User: The target is tubulin-specific chaperone A, a eukaryotic protein that assists beta-tubulin folding. The binder is a nanobody, numbered sequentially along its chain.

Target sequence: MAPPSKLAVATSSVIRLVKEEASYHRELDQQQARIKKLEDTPGDENAEYTLKQERQALEETKNVLPAIRQKIKDALDKLNDELVSFLQCTLQMEF

Starting nanobody: QVQLVETGGGLVQAGGSLRLSCAASGNTFSIDAMGWYRQAPGKQRELVAAILLGGKLKYADSVQGRFTISRDNAKNAVYLQMNSLTPEDTAVYFCNAVRLSISGPTGVDHYWGQGTQVTVSS

A model of the two together, with the target as the first chain:
């Protein structure tokens, strides 16, 4: 089998990053649900500590999203650059 | 699978304008980019303008500022507004559509229309 083209690799990279972003959004939803449950259940000293840990984890998840979004933008720019190169080739594939 | 139909070509005097239209039909939901090429007699086909992913535009240097490409995603159509035409713009203009793929050696499937003649007289 021939190796995938630069265009195919760039396309696959965008797909992978979009799936990764979706996964982080799902984790964020789950974290918010756990925090809500802890807030609605008056608790002992352990519950307060757990809530602090969950809030820290939520903030860490939130901080990853801008980085993933930037990676997606960069991957799309690279994909468009590869596409332009392909479209401008005078030896484009025959019909 | 995908059919492209160009309209709007014809004869126009130098300095005039034309608007080309290209409608896509068939299995169009996965078209990732559309654009226009042209081929003058005795010359190679060249890219004129394209709308790429995220709406990024590309123009050949020779048409920059005179031609404008636009797209109607609801109709899967692309348009080329050609202003300040010169005899050097005389060519057959072809519509092109591409679908990106990760399963082939090129990473792209593409479709072509039959072409429409544009003739610019002095």
């Amino acid at each position: 089998m021939a190796p995938p083209s630069k265009l195919a690799v760039a396309t696959s990279s965008v797909i992978r990053l979009v799936k990764e972003e979706a996964s982080y959004h799902r984790e964020l939803d789950q974290q918010q649900a756990r925090i809500k449950k802890l807030e609605d259940t008056p608790g002992d000293e352990n519950a307060e500590y757990t809530l602090k840990q969950e809030r820290q984890a939520l903030e860490e998840t939130k901080n990853v999203l801008p980085a993933i979004r930037q990676k997606i933008k960069d991957a799309l720019d690279k994909l468009n650059d590869e596409l332009v190169s392909f479209l401008q080739c005078t030896l484009q594939m025959e019909f | 699978q995908v059919q492209l139909v160009e309209t709007g070509g014809g004869l126009v005097q130098a300095g005039g304008s034309l608007r080309l239209s290209c409608a896509a039909s068939g299995n169009t939901f996965s078209i990732d980019a559309m654009g226009w090429y042209r081929q003058a007699p005795g010359k190679q086909r060249e890219l004129v303008a394209a709308i790429l992913l995220g709406g990024k535009l590309k123009y050949a240097d020779s048409v920059q500022g005179r031609f404008t490409i636009s797209r109607d995603n609801a109709k899967n159509a692309v348009y080329l507004q050609m202003n300040s035409l010169t005899p050097e713009d005389t060519a057959v203009y072809f519509c092109n559509a591409v679908r990106l793929s990760i399963s082939g050696p090129t990473g792209v499937d593409h479709y072509w229309g039959q072409g429409t003649q544009v003739t610019v007289s002095s």

Where is the site?

Expert: It spans helical stretches near both ends of the target, mixing hydrophobic residues such as Leu7, Leu79, Leu83 and Phe86 with polar ones such as Asn80. All structures and binding changes here are computed, with no measurement to confirm them. Each step mutates the nanobody and is compared with the baseline, the best design so far.

User: In CDR3, isoleucine 102 goes to phenylalanine and proline 105 to lysine. Ile102 rests on the target's Thr11 and Ser12, while Pro105 grazes Ser5. What happens?

Expert: The pair is predicted to be harmless but no improvement, so the baseline stays. Phe102 trades Ser12 for Ile15, and Lys105 finds no steady partner.

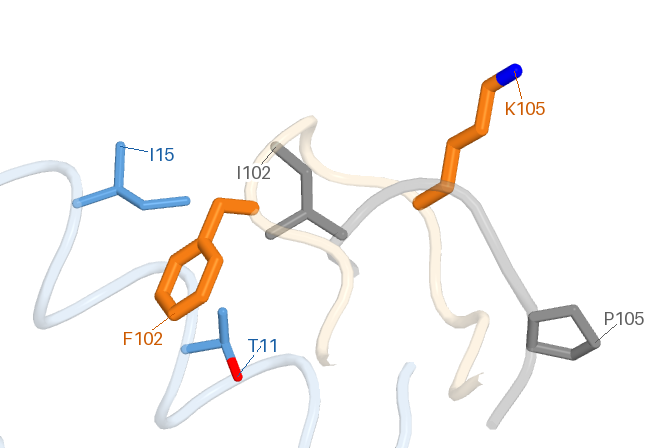
Isoleucine 102 to phenylalanine and proline 105 to lysine near Thr11 and Ile15, with old side chains gray, new ones orange and target residues blue. Throughout, dashed lines are the polar contacts of just the one model drawn; some don't hold up in repeat predictions, and the text doesn't count them.

User: What about glycine 54 to leucine in CDR2, with glycine 104 to phenylalanine in CDR3? Neither glycine has a lasting target contact.

Expert: That gives a predicted gain, and both mutations enter the baseline. Leu54 reaches the target's Leu76, and Phe104 its Pro4. Covering more nonpolar surface probably helps, though neither can be credited alone.

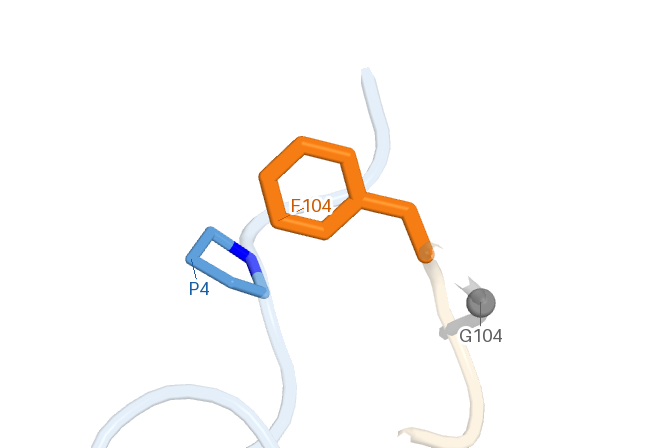
Glycine 104 to phenylalanine beside the target's Pro4.

User: Now leucine 52 to tyrosine in CDR2, plus leucine 100 to methionine and isoleucine 102 to leucine in CDR3. Leu52 lies against the target's Asn80 and Leu83, Leu100 against Leu7 and Leu79, and Ile102 against Thr11 and Ser12.

Expert: This comes out far behind in the prediction. No reliable complex emerges, so the contacts cannot identify a culprit.

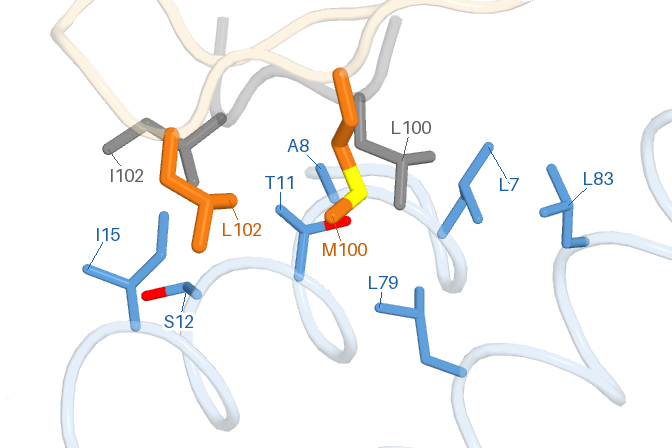
Leucine 100 to methionine and isoleucine 102 to leucine, overlaid on the earlier pose near Leu7, Thr11 and Leu79.

User: And leucine 52 to proline, with serine 101 to glutamate? CDR3's Ser101 only brushes the target's Ala8 and Thr11.

Expert: The predicted loss is large, with the binding pose uncertain. Proline may distort CDR2, or glutamate may bring an unpaired charge to the interface.

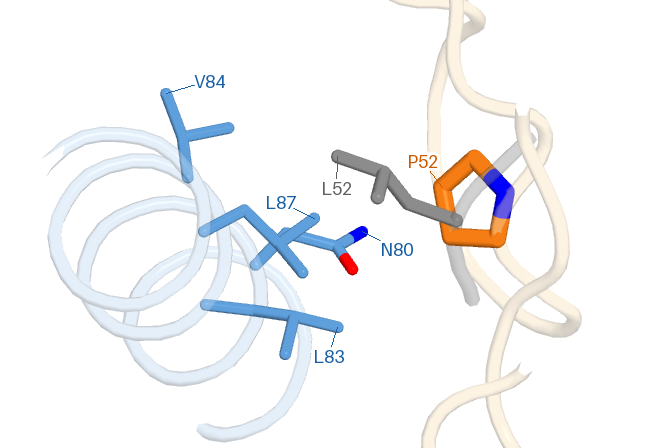
Leucine 52 to proline, overlaid on the earlier pose near Asn80 and Leu83.

User: Suppose leucine 52 goes to isoleucine, leucine 54 to tyrosine and valine 98 to leucine. Leu54 contacts the target's Leu76, and CDR3's Val98 skims Leu83 and Leu87.

Expert: They are predicted to be very harmful, leaving no trustworthy pose. All remain largely hydrophobic, which suggests that shape matters too.

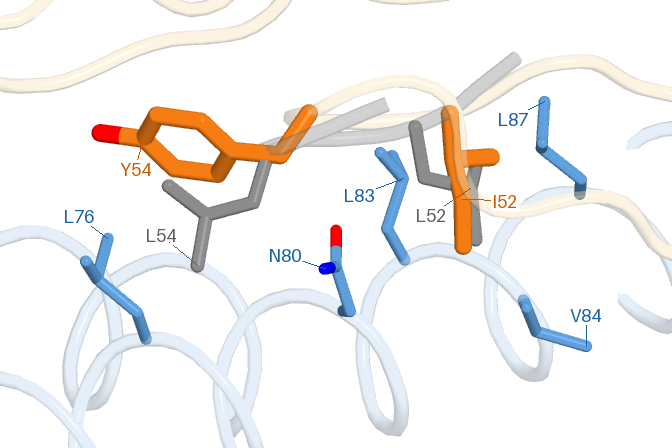
Leucine 52 to isoleucine and leucine 54 to tyrosine near Leu76, Asn80 and Leu83.

User: How does leucine 52 to tyrosine fare alone, at that spot against the target's Asn80 and Leu83?

Expert: It brings a large predicted loss, again without a dependable pose. This mutation could therefore account for the earlier tyrosine 52 result by itself. Leucine probably fits this spot closely, in a way the bulky ring cannot.

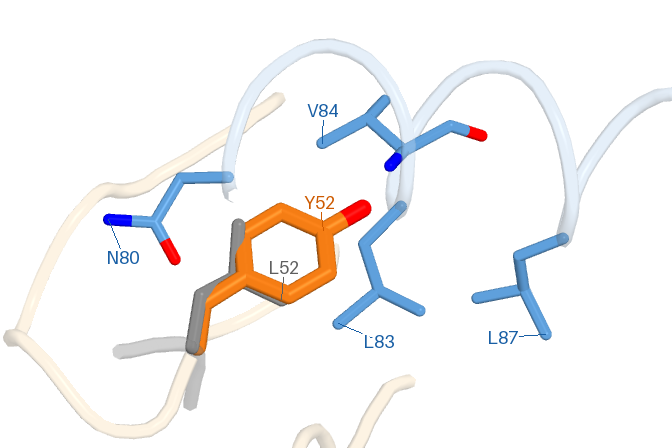
Leucine 52 to tyrosine near Asn80, Leu83, Val84 and Leu87.

User: Take leucine 52 to glutamate, valine 98 to arginine and leucine 100 to serine. The old residues all touch leucines on the target.

Expert: The variant falls far behind in the prediction and has no convincing placement. Charged and polar groups are costly to bury against leucines, a plausible explanation.

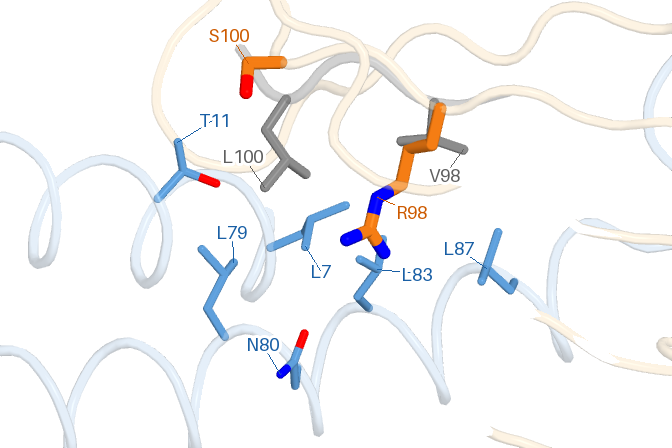
Leucine 100 to serine and valine 98 to arginine, overlaid on the earlier pose near Leu7, Leu79 and Leu83.

User: What about valine 108 to glycine? This CDR3 valine sits against the target's Leu7 and Phe86.

Expert: It is predicted to be helpful and joins the baseline. Gly108 hardly touches either residue, but the nanobody's Val98 now meets Phe86, while framework Arg45 and Trp112 leave the target's Phe95. Removing the side chain may let the loop settle better.

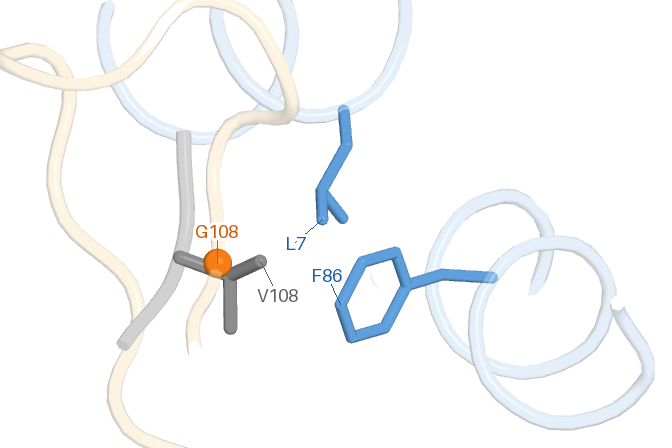
Valine 108 to glycine beside Leu7 and Phe86.

User: Next come leucine 54 to isoleucine, leucine 100 to arginine and glycine 107 to leucine. Leu54 contacts the target's Leu76, and Leu100 now covers Leu7, Leu79 and Leu83. CDR3's Gly107 grazes Ser5, Leu7 and Ala8.

Expert: The result is a large predicted loss and an unresolved pose. Arginine among leucines is a suspect, but either other mutation could be responsible.

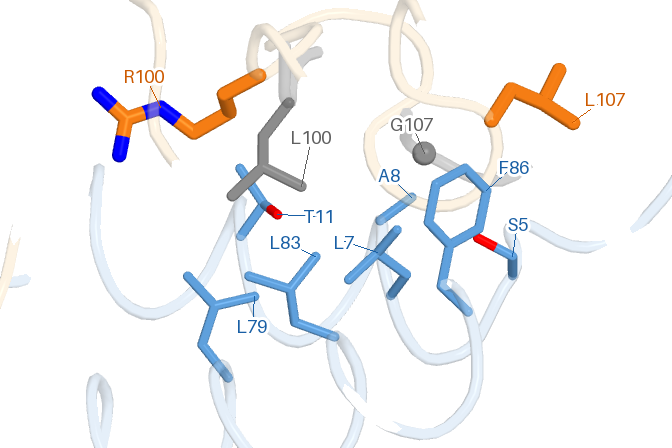
Leucine 100 to arginine and glycine 107 to leucine, overlaid on the earlier pose near Ser5, Leu7 and Leu79.

User: And leucine 100 to phenylalanine, at that same leucine patch, with threonine 106 to methionine? CDR3's Thr106 hydrogen-bonds through its backbone to the target's Ser5.

Expert: The prediction puts this far behind, with no credible pose. The ring may fit the patch poorly, or methionine may unsettle the loop.

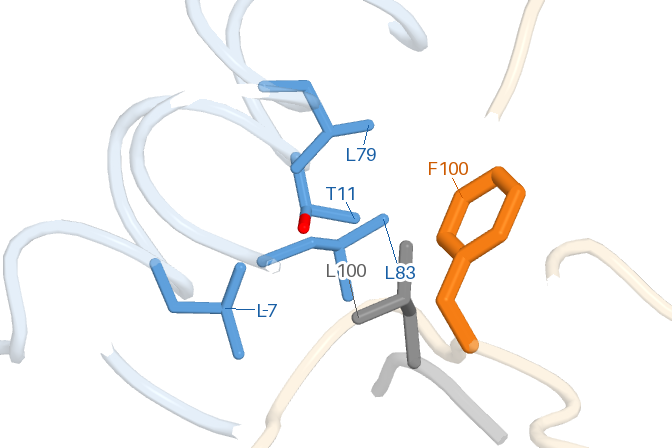
Leucine 100 to phenylalanine near Leu7, Thr11, Leu79 and Leu83.

User: Consider leucine 53 to isoleucine and glycine 108 to asparagine. CDR2's Leu53 touches the target's Leu79 and makes a backbone hydrogen bond to Asn80; Gly108 skims Leu7 and Phe86.

Expert: Together they are predicted to be strongly harmful. Ile53 keeps those interactions and adds packing with Asn80 and Leu83. However, Asn108 has no steady partner and the Thr106 bond to Ser5 disappears, although Arg45 regains Phe95. A disturbed CDR3 may be the cause.

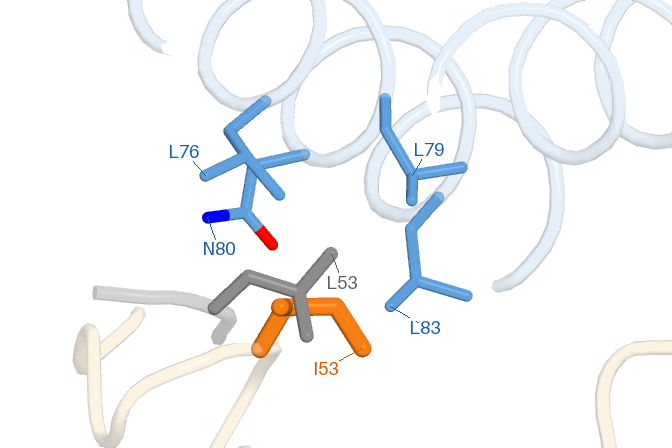
Leucine 53 to isoleucine near Leu76, Leu79, Asn80 and Leu83.

User: What does histidine 110 to tryptophan do? This CDR3 histidine leans on the target's Phe86.

Expert: It produces a large predicted loss. Trp110 spreads over Phe86, Leu87, Thr90 and Met93, but the nanobody's Val98 loses Phe86. The larger ring may spoil the surrounding fit despite touching more.

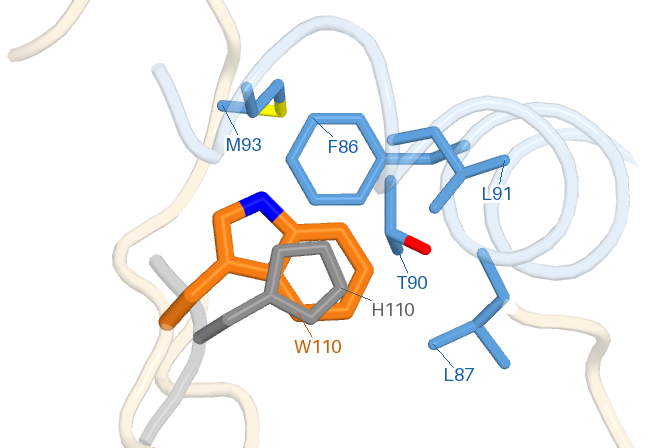
Histidine 110 to tryptophan near Phe86, Leu87, Thr90 and Met93.

User: Now leucine 53 to phenylalanine, lysine 58 to valine and isoleucine 102 to proline. Leu53 engages the target's Leu79 and Asn80, CDR2's Lys58 rests on Val84, and Ile102 on Thr11 and Ser12.

Expert: This comes out ahead in the prediction, and all three enter the baseline. Phe53 covers Leu76, Leu79, Asn80 and Leu83, keeping the backbone bond. Pro102 adds Ile15, while Val58 scarcely reaches Val84. Framework Tyr37 and Trp112 also pick up the target's Met93. Broader packing and a stiffer CDR3 may both contribute, but the effects cannot be separated.

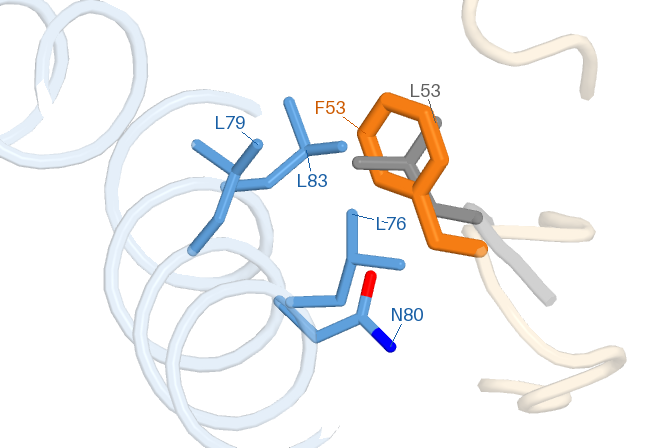
Leucine 53 to phenylalanine near Leu76, Leu79, Asn80 and Leu83.

User: How about glycine 107 to lysine, glycine 108 to valine and histidine 110 to lysine? The glycines lightly touch the target around Leu7, and His110 contacts Phe86 and Met93.

Expert: That is a predicted loss. Lys107 has no stable contact, while Val108 and Lys110 touch Phe86. Thr106 gains Ala8 and Thr11, but Val98 loses Phe86, Leu100 loses Leu83 and Pro102 loses Thr11. CDR3 appears to shift into a poorer fit.

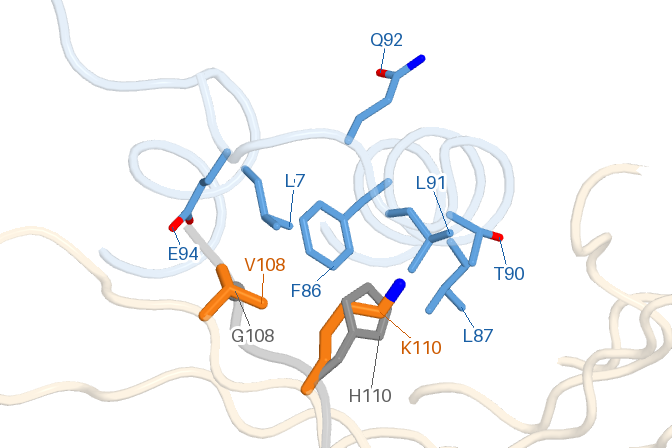
Histidine 110 to lysine and glycine 108 to valine near Leu7, Phe86 and Leu87.

User: And glycine 107 to leucine alone, where the glycine brushes the target's Ser5, Leu7 and Ala8?

Expert: It is predicted to be very harmful. Leu107 finds no lasting partner. Phe104 gains the target's Leu7, but Tyr37 and Arg45 lose Met93, and Val98 loses Phe86. The loop may need glycine's compactness or backbone freedom here.

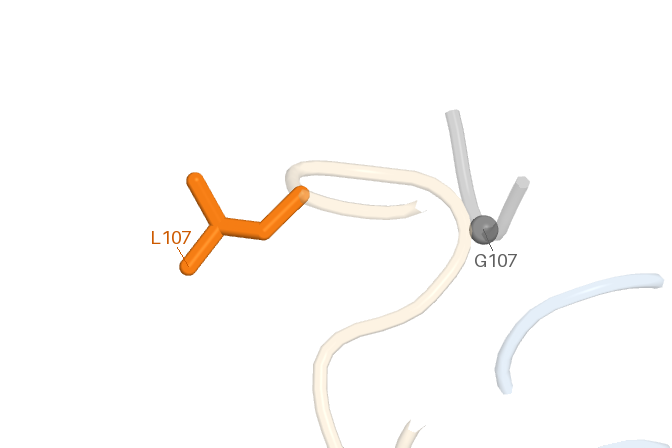
Glycine 107 to leucine, with the old binder overlaid on the new pose and no target residue close enough to draw.

User: What if that same glycine 107 goes to valine?

Expert: It comes out behind in the prediction, though less severely than leucine. Val107 makes no steady contact, Pro102 loses the target's Thr11, and Thr106 loses its bond to Ser5. This again suggests glycine supports the loop's shape.

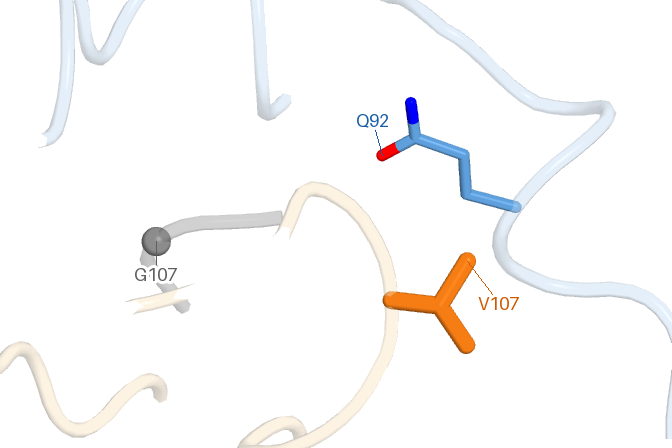
Glycine 107 to valine, with the old binder overlaid on the new pose near the target's Gln92.

User: Which design is best overall?

Expert: The baseline carrying Phe53, Leu54, Val58, Pro102, Phe104 and Gly108. It shows a large predicted gain over the start, with moderate confidence in its interface.

Final nanobody: QVQLVETGGGLVQAGGSLRLSCAASGNTFSIDAMGWYRQAPGKQRELVAAILFLGKLVYADSVQGRFTISRDNAKNAVYLQMNSLTPEDTAVYFCNAVRLSPSFPTGGDHYWGQGTQVTVSS

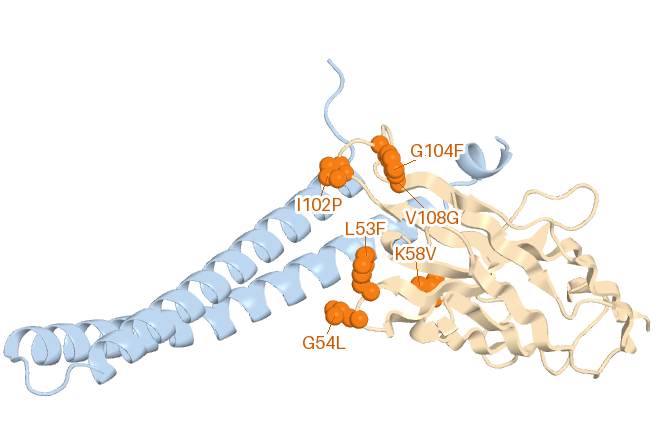
The final complex, with the target pale blue, the binder pale orange and mutated side chains as orange spheres.

User: So what does this target want from a binder?

Expert: The predictions favor well-fitted hydrophobic side chains along its helices. In CDR2, that means Leu52 against the target's Asn80 and Leu83, aromatic Phe53 across Leu76, Leu79 and Leu83 with a backbone bond to Asn80, and Leu54 on Leu76.

In CDR3, they favor Leu100 on the target's leucine patch, compact Pro102 by Thr11, Ser12 and Ile15, and the Thr106 backbone bond to Ser5. Val98 and His110 hold Phe86, while framework Tyr37 hydrogen-bonds to Leu87's backbone and joins Arg45 and Trp112 around Met93. Glycine is preferred at nanobody positions 107 and 108, probably for loop shape.

The predictions argue against tyrosine at 52, tryptophan at 110 and bulk at 107. Charges facing the target's leucines and replacements of Leu100 also look risky, although that evidence comes only from combined mutations.